The target was a lipocalin-like domain-containing protein from Hymenobacter.

Target sequence: MRNLFTRTVLFALFLATPAALTSCQDPIDCGCTPPPVEPVTSAALTRIATWWLNEASNAGQTTSTDAIKDRYSMQFKPDGTYTQTMLADGTTYAGAWMLMGTDNRILHLTDHKGAAQEYNVDGVNADKLVYRRAGKNNQSDIFSFGATRK

Starting nanobody, numbered sequentially along the chain: QVQLVESGGSLVQPGGSLRLSCAASGRTESLKLFGWFRQAPGKEREFVAAINWKLGSTNYADSAKGRFTLSRDNTKNTVYLQMNSLKPDDTAVYYCAATSQFGFEAGVSSFEYWGQGTQVTVSS

Folding the sequences together gives this model.
């Protein structure tokens, strides 16, 4: 899945697109200013077998890799369940997920006790999943996952 | 092929309650997600609530949380929307919707089967 961003895909886009209508080489073409945002979909969320929490930002403080307190991984399954695995001891927690909102930008998680949490999804692709929620002191809690454990 | 038939829409006073039903028939075994939507005059159809068909887990629009409860009866292939503490802003045609498409995405475009709707009117 990371190979979707390989040089082969980029070279195919250069070779397959007419030179006059490339997606973004010039501010007038509009593709130069913001790159296309990949859609948030169930397929993108579930295609990666395990999402490893590689960076977390809480109260404006960012921690990475094994410095992350209570570090975990997430698996989002096609049947609408998820598994959260605590990386220190392998303890697992199961729950349900659903994408909501106009562009699927709200990830709703229901944990094993029936408690709900909603996150705003910044993006999901073959390499990264990033979502956030409101945190303390007008700061967001931001969770950045990768397809590989760092 | 799936068919959805809503019932239970009525005129009620503010603060009242209604229970909407949606009976599914046909090839319902492949359904993954069931939802309720509503459309007020002059507005776009909006999400109200959804249920994962097999797990029974539910999600609600902010306007419905705490007042509406979505439930299912698998033996009757029926979902219910219990609506309490109704307000004039809840006046709309309510549509039930279902899909067998991959994923759990509660947007209008994610649903392939729709009922004809049932009118709910909340008026003093």
């Amino acid at each position: 899945m990371r190979n979707l961003f390989t040089r082969t895909v980029l070279f195919a886009l250069f070779l397959a697109t007419p030179a006059a209508l490339t997606s973004c080489q010039d501010p007038i073409d509009c593709g130069c200013t913001p790159p296309p945002v990949e859609p948030v979909t169930s397929a993108a969320l579930t295609r990666i077998a395990t999402w490893w929490l590689n960076e977390a930002s809480n109260a404006g403080q960012t921690t990475s890799t094994d410095a992350i307190k209570d570090r975990y991984s997430m698996q989002f399954k096609p049947d609408g369940t998820y598994t959260q695995t605590m990386l220190a001891d392998g303890t697992t927690y199961a729950g349900a997920w659903m994408l909501m909102g106009t562009d699927n930008r709200i990830l709703h998680l229901t944990d094993h006790k029936g408690a709900a949490q909603e996150y705003n999804v910044d993006g999901v692709n073959a390499d990264k999943l990033v979502y956030r929620r409101a945190g303390k002191n007008n700061q967001s809690d931001i969770f950045s996952f990768g397809a590989t454990r760092k | 092929q799936v068919q959805l038939v809503e019932s239970g829409g009525s005129l009620v006073q503010p603060g009242g309650s209604l229970r909407l039903s949606c009976a599914a028939s046909g090839r319902t075994e492949s359904l993954k997600l069931f939802g309720w939507f509503r459309q007020a005059p002059g507005k776009e159809r909006e999400f109200v609530a959804a249920i994962n068909w097999k797990l029974g887990s539910t999600n609600y629009a902010d306007s419905a949380k705490g007042r509406f409860t979505l439930s299912r009866d698998n033996t009757k292939n029926t979902v219910y929307l219990q609506m309490n503490s109704l307000k004039p802003d809840d006046t709309a045609v309510y549509y039930c919707a279902a899909t067998s498409q991959f994923g759990f995405e509660a947007g209008v475009s994610s649903f392939e089967y729709w009922g004809q709707g049932t009118q709910v009117t909340v008026s003093s």

All structures and binding outcomes here came from computation, and none was measured.

## Step 1: CDR2 and CDR3

For the binder replacements L55E, T58V, G103V and E105D, the predicted binding verdict was strongly unfavorable. Binder L55 had rested against target G80 and T81, while E105 had hydrogen-bonded to target S42 and N104. Aspartate keeps glutamate's charge with less reach, which may have mattered, but the variant could not be placed reliably and no single replacement could be blamed.

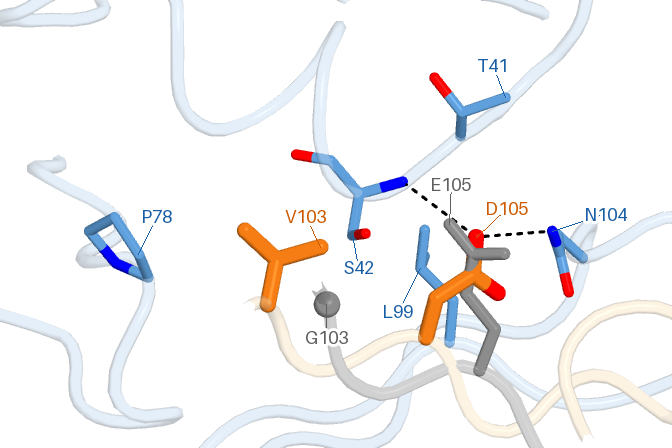
E105D and G103V near target T41, S42, L99 and N104, with old side chains gray, new ones orange and target residues blue. The close-ups each come from a single predicted structure, whose polar contacts are dashed; the text follows the consensus of the predictions, so the two can differ.

## Step 2: positions 50, 103 and 104

With A50K, G103L and F104L, predicted affinity worsened sharply from the starting design. Binder A50 had sat against target M98, and F104 had lain across target D79, G80, W97 and M98. A long, charged lysine plausibly suited that snug site poorly, though no dependable binding geometry emerged to check this against.

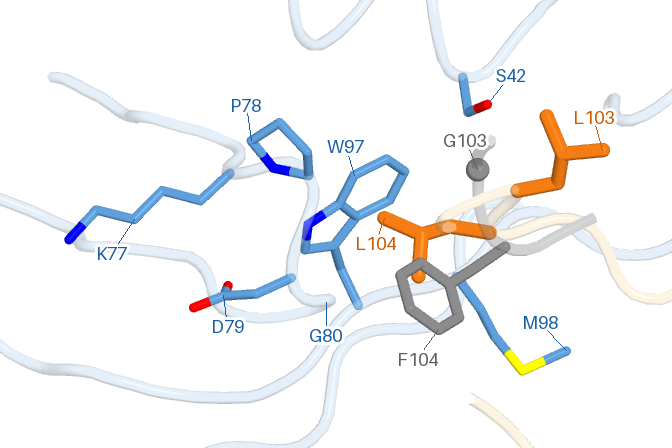
F104L and G103L near target S42, P78, G80, W97 and M98.

## Step 3: positions 55, 57 and 104

L55W, S57G and F104Y on the binder sent predicted binding far below that of the starting design. Tryptophan added bulk where leucine had met target G80 and T81, glycine removed a side chain that grazed target A96, and tyrosine added a hydroxyl to the CDR3 ring. The modelled placement was too uncertain to tell their effects apart.

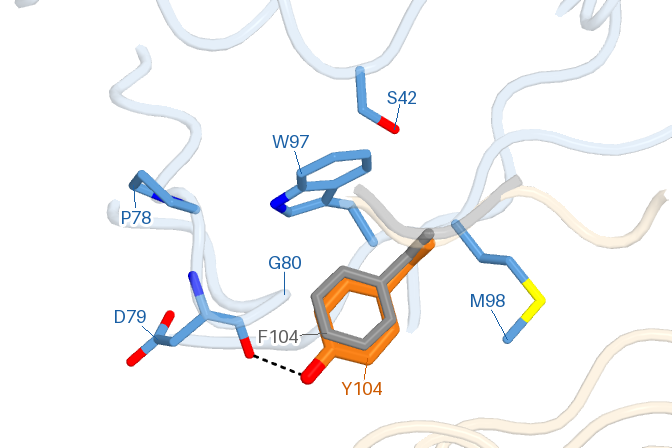
F104Y near target D79, G80, W97 and M98.

## Step 4: CDR1 and CDR3

Introducing L33P, G103S and F104L gave much looser predicted binding. The nanobody shifted on the target, and P33 made no lasting contact where leucine had met target M98. Binder L104 kept the backbone hydrogen bond with target L99 but lost D79 and M98. Binder A50 and L55 also lost their packing, and a new contact between binder F47 and target G101 apparently did not compensate. The starting design remained the best so far.

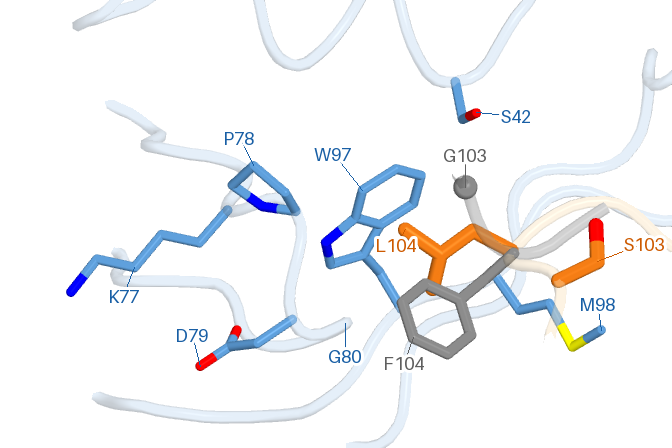
F104L and G103S near target S42, P78, G80, W97 and M98.

## Step 5: positions 57, 58 and 102

S57A, T58P and F102P left the binder predicted to hold the target more tightly, and all three were carried forward. The contacts did not explain the gain. Binder A57 and P58 only brushed the target, P102 gave up phenylalanine's packing against target S42, A43 and P78, and binder L55 and F104 lost contacts too. The prolines may have stiffened their loops in a useful shape, but neither was tested alone.

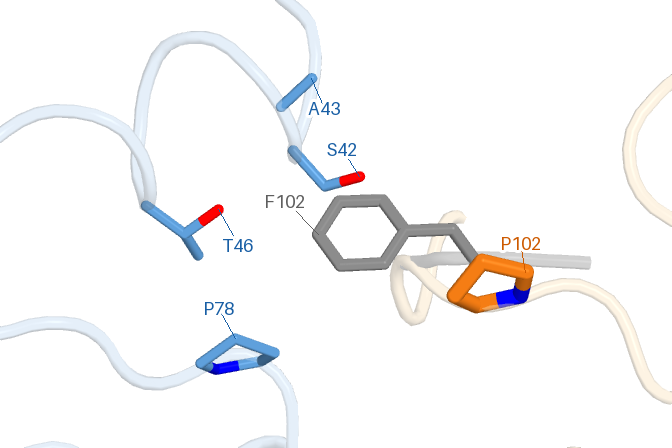
F102P near target S42, A43, T46 and P78.

## Step 6: position 59

Once N59T was in the sequence, predicted affinity was higher, and this became the best design so far. Binder N59 had touched target M98, M100 and H108 and hydrogen-bonded to the histidine. Threonine kept only the packing with M98 and H108, but binder F104 regained target W97 and binder A106 reached target M100. A compact side chain with a methyl group probably suited this methionine-rich surface and let CDR3 settle closer.

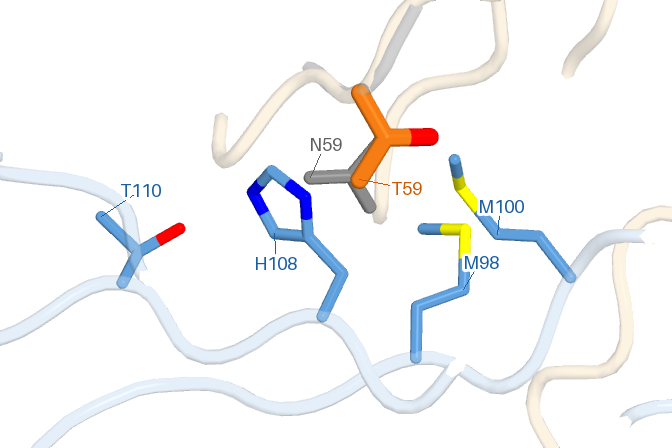
N59T near target M98, M100, H108 and T110.

## Step 7: positions 33, 59 and 104

The predicted verdict on L33I, T59N and F104Y was heavily unfavorable against the step 6 design. Binder I33 still met target M98, but A50 and the restored N59 did not. Y104 added a hydrogen bond to the backbone of target D79. Undoing the helpful threonine probably cost something, and isoleucine's branch near the backbone may have fitted M98 less well.

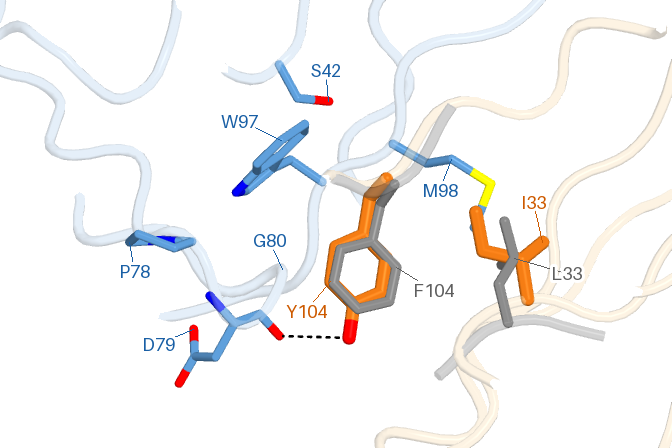
F104Y and L33I near target D79, G80, W97 and M98.

## Step 8: positions 59, 104 and 106

With T59N, F104Y and A106V, predicted affinity worsened, and the step 6 design stayed. Binder Y104 hydrogen-bonded to target D79 and S42, and V106 covered target M98 as well as M100, although binder A50 lost M98. The return to asparagine was again a likely cost. The drop was smaller than in step 7, pointing to harm from I33, help from V106, or both.

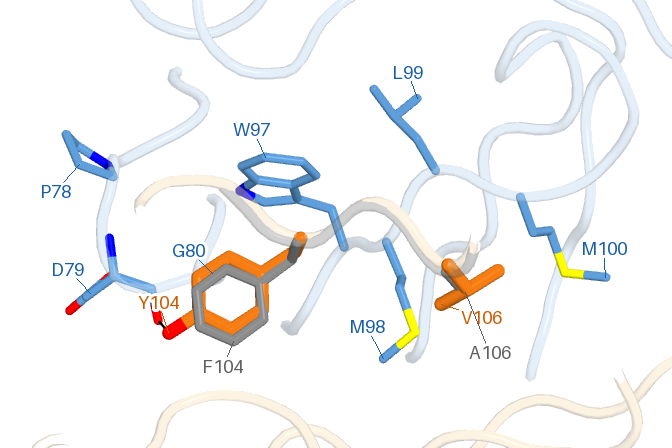
F104Y and A106V near target D79, W97, M98, L99 and M100.

## Step 9: position 52

N52S on the binder brought predicted binding far below that of the best design so far. Asparagine had lightly touched target D79, G80 and M98, whereas the shorter serine reached only M98. Binder L55 and F104 actually gained contacts, so the size of the loss was hard to explain. Position 52 perhaps needed enough length to reach toward D79 and G80.

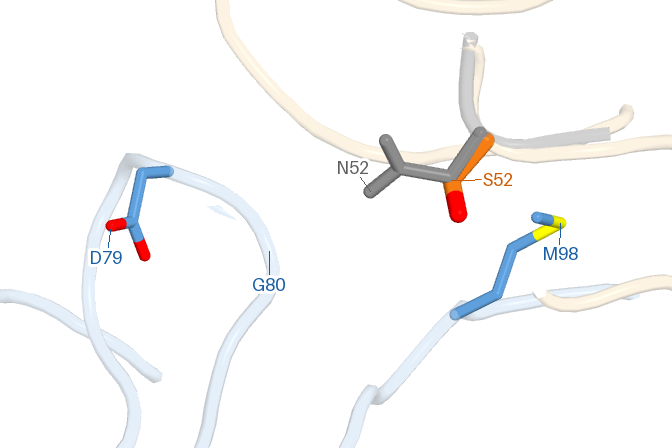
N52S near target D79, G80 and M98.

## Step 10: positions 33, 100 and 104

Introducing L33I, S100T and F104Y gave far looser predicted binding, with no trustworthy placement on the target. Binder S100 had made no stable contact, so any effect of threonine there may have come through the shape of CDR3. L33I and F104Y had now shared two large losses, which left open whether either was responsible.

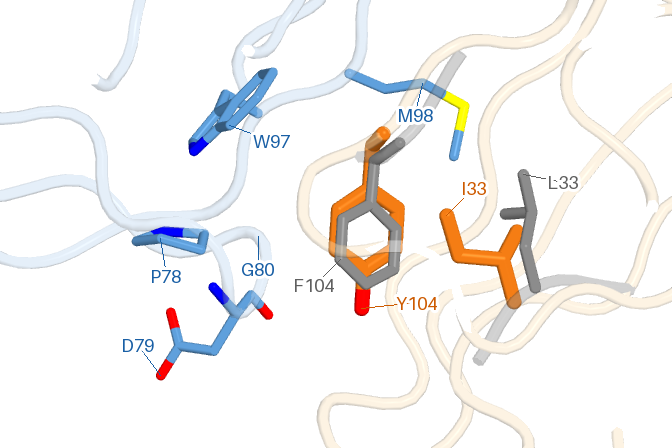
F104Y and L33I near target P78, G80, W97 and M98.

## Step 11: position 104

F104Y alone left the binder predicted to hold the target about as tightly as before, and it was not kept. The ring preserved its contacts with target D79, G80, W97 and M98, and the backbone bond with L99 survived. Tyrosine also hydrogen-bonded to the D79 backbone, perhaps just repaying the cost of taking its hydroxyl out of water. The earlier losses involving Y104 therefore probably arose from the accompanying replacements.

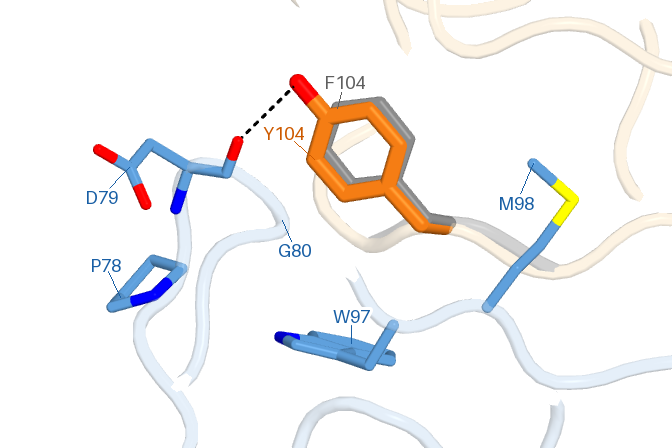
F104Y near target P78, D79, G80, W97 and M98.

## Step 12: position 52

Once N52H was in the sequence, predicted affinity was essentially unchanged, so the step 6 design remained. Where asparagine had only skimmed the surface, histidine pressed against target G80 and M98 and hydrogen-bonded to the backbone of W97. Set beside the serine result, this suggested that the site tolerated a larger polar side chain much better than a smaller one.

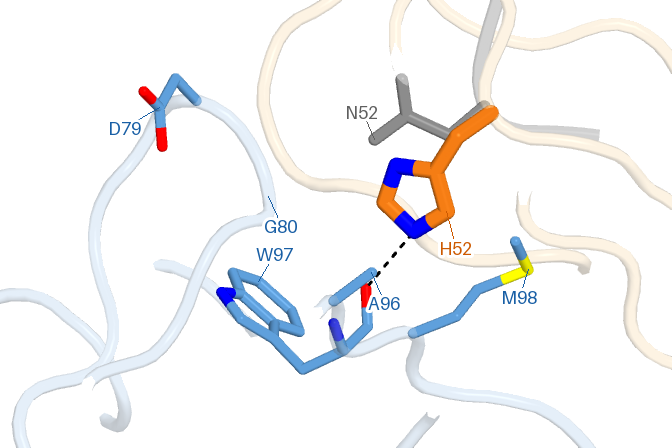
N52H near target D79, G80, W97 and M98.

## Step 13: position 33

For L33V, the predicted verdict was strongly unfavorable. Binder V33 still touched target M98, while binder A50 lost it and binder F47 picked up target M100, which did little to explain so large a drop. Valine and isoleucine both branch next to the backbone, and every variant lacking L33 had fared badly. Leucine's particular shape and reach probably mattered beyond its hydrophobicity.

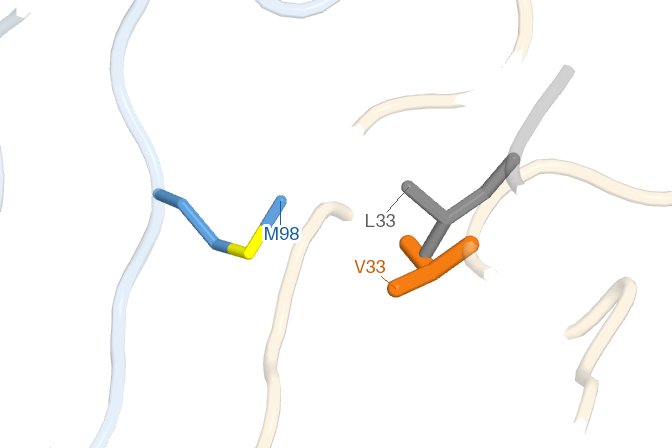
L33V near target M98.

## Step 14: all three CDRs

With K32R, N52H, F104Y and A106V, predicted affinity improved over the step 6 design, and all four were carried forward. Binder R32 hydrogen-bonded to the backbone of target P78, where lysine had made no lasting contact. H52 and Y104 both bonded to the backbone of target D79, so donors now lined this target loop. V106 extended alanine's packing from target M100 to M98, and binder A57 reached target T110. Binder A50 lost M98, and E105 lost its hydrogen bond to target N104.

H52 and Y104 had each been neutral alone. The gain could have come from R32, V106 or the combination, and no variant separated these.

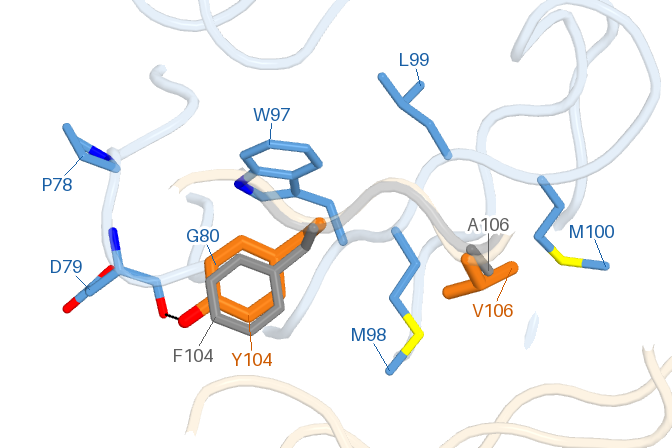
F104Y and A106V near target P78, D79, W97, M98, L99 and M100.

## Step 15: position 105

E105M on the binder lowered predicted binding relative to the step 14 design and was not kept. Glutamate had hydrogen-bonded to both the side chain and backbone of target S42. Methionine kept the packing against target L99 and N104 but lost those bonds, and the backbone bond to S42 passed from binder Y104 to G103. The carboxylate's grip on S42 was probably what was missed, consistent with the poor result of the step 1 variant containing the shorter aspartate.

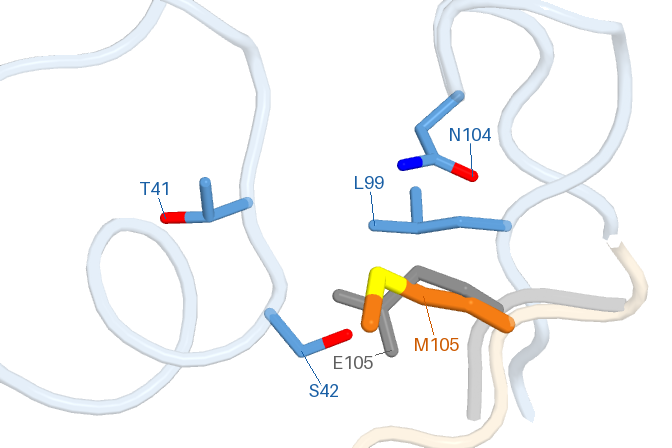
E105M near target T41, S42, L99 and N104.

## What the target wanted

The best design overall came from step 14 and was predicted to bind far better than the start. It carried K32R, N52H, S57A, T58P, N59T, F102P, F104Y and A106V.

Final sequence: QVQLVESGGSLVQPGGSLRLSCAASGRTESLRLFGWFRQAPGKEREFVAAIHWKLGAPTYADSAKGRFTLSRDNTKNTVYLQMNSLKPDDTAVYYCAATSQPGYEVGVSSFEYWGQGTQVTVSS

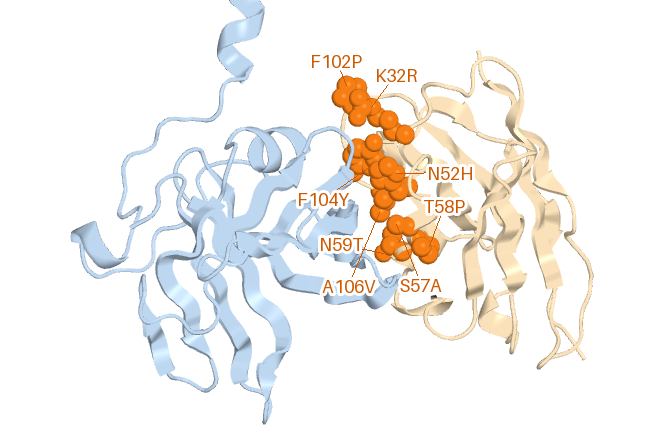
The whole final complex, with the target pale blue, the binder pale orange and side chains that differ from the start as orange spheres.

The predictions favored a binder that covered target M98 and M100 with well-fitted side chains: leucine at 33, threonine at 59 and alanine or valine at 106. The backbones of binder 104 and 106 hydrogen-bonded with target L99, while an aromatic ring at 104, phenylalanine or tyrosine, lay against G80 and W97.

Around that core, the favored design offered hydrogen-bond donors to the backbone of target P78 and D79, through R32, H52 and Y104, and a glutamate at 105 for target S42. Binder L55 rested on target T81 and A96, and framework K65 formed a salt bridge with target E118, although K65 was never varied.

The clearest things to avoid were valine at 33, serine at 52, methionine at 105 and asparagine in place of threonine at 59. Isoleucine or proline at 33, lysine at 50, replacements at 55 or 103, and leucine at 104 appeared only in poorly ranked combinations, so the predictions counted against them less firmly.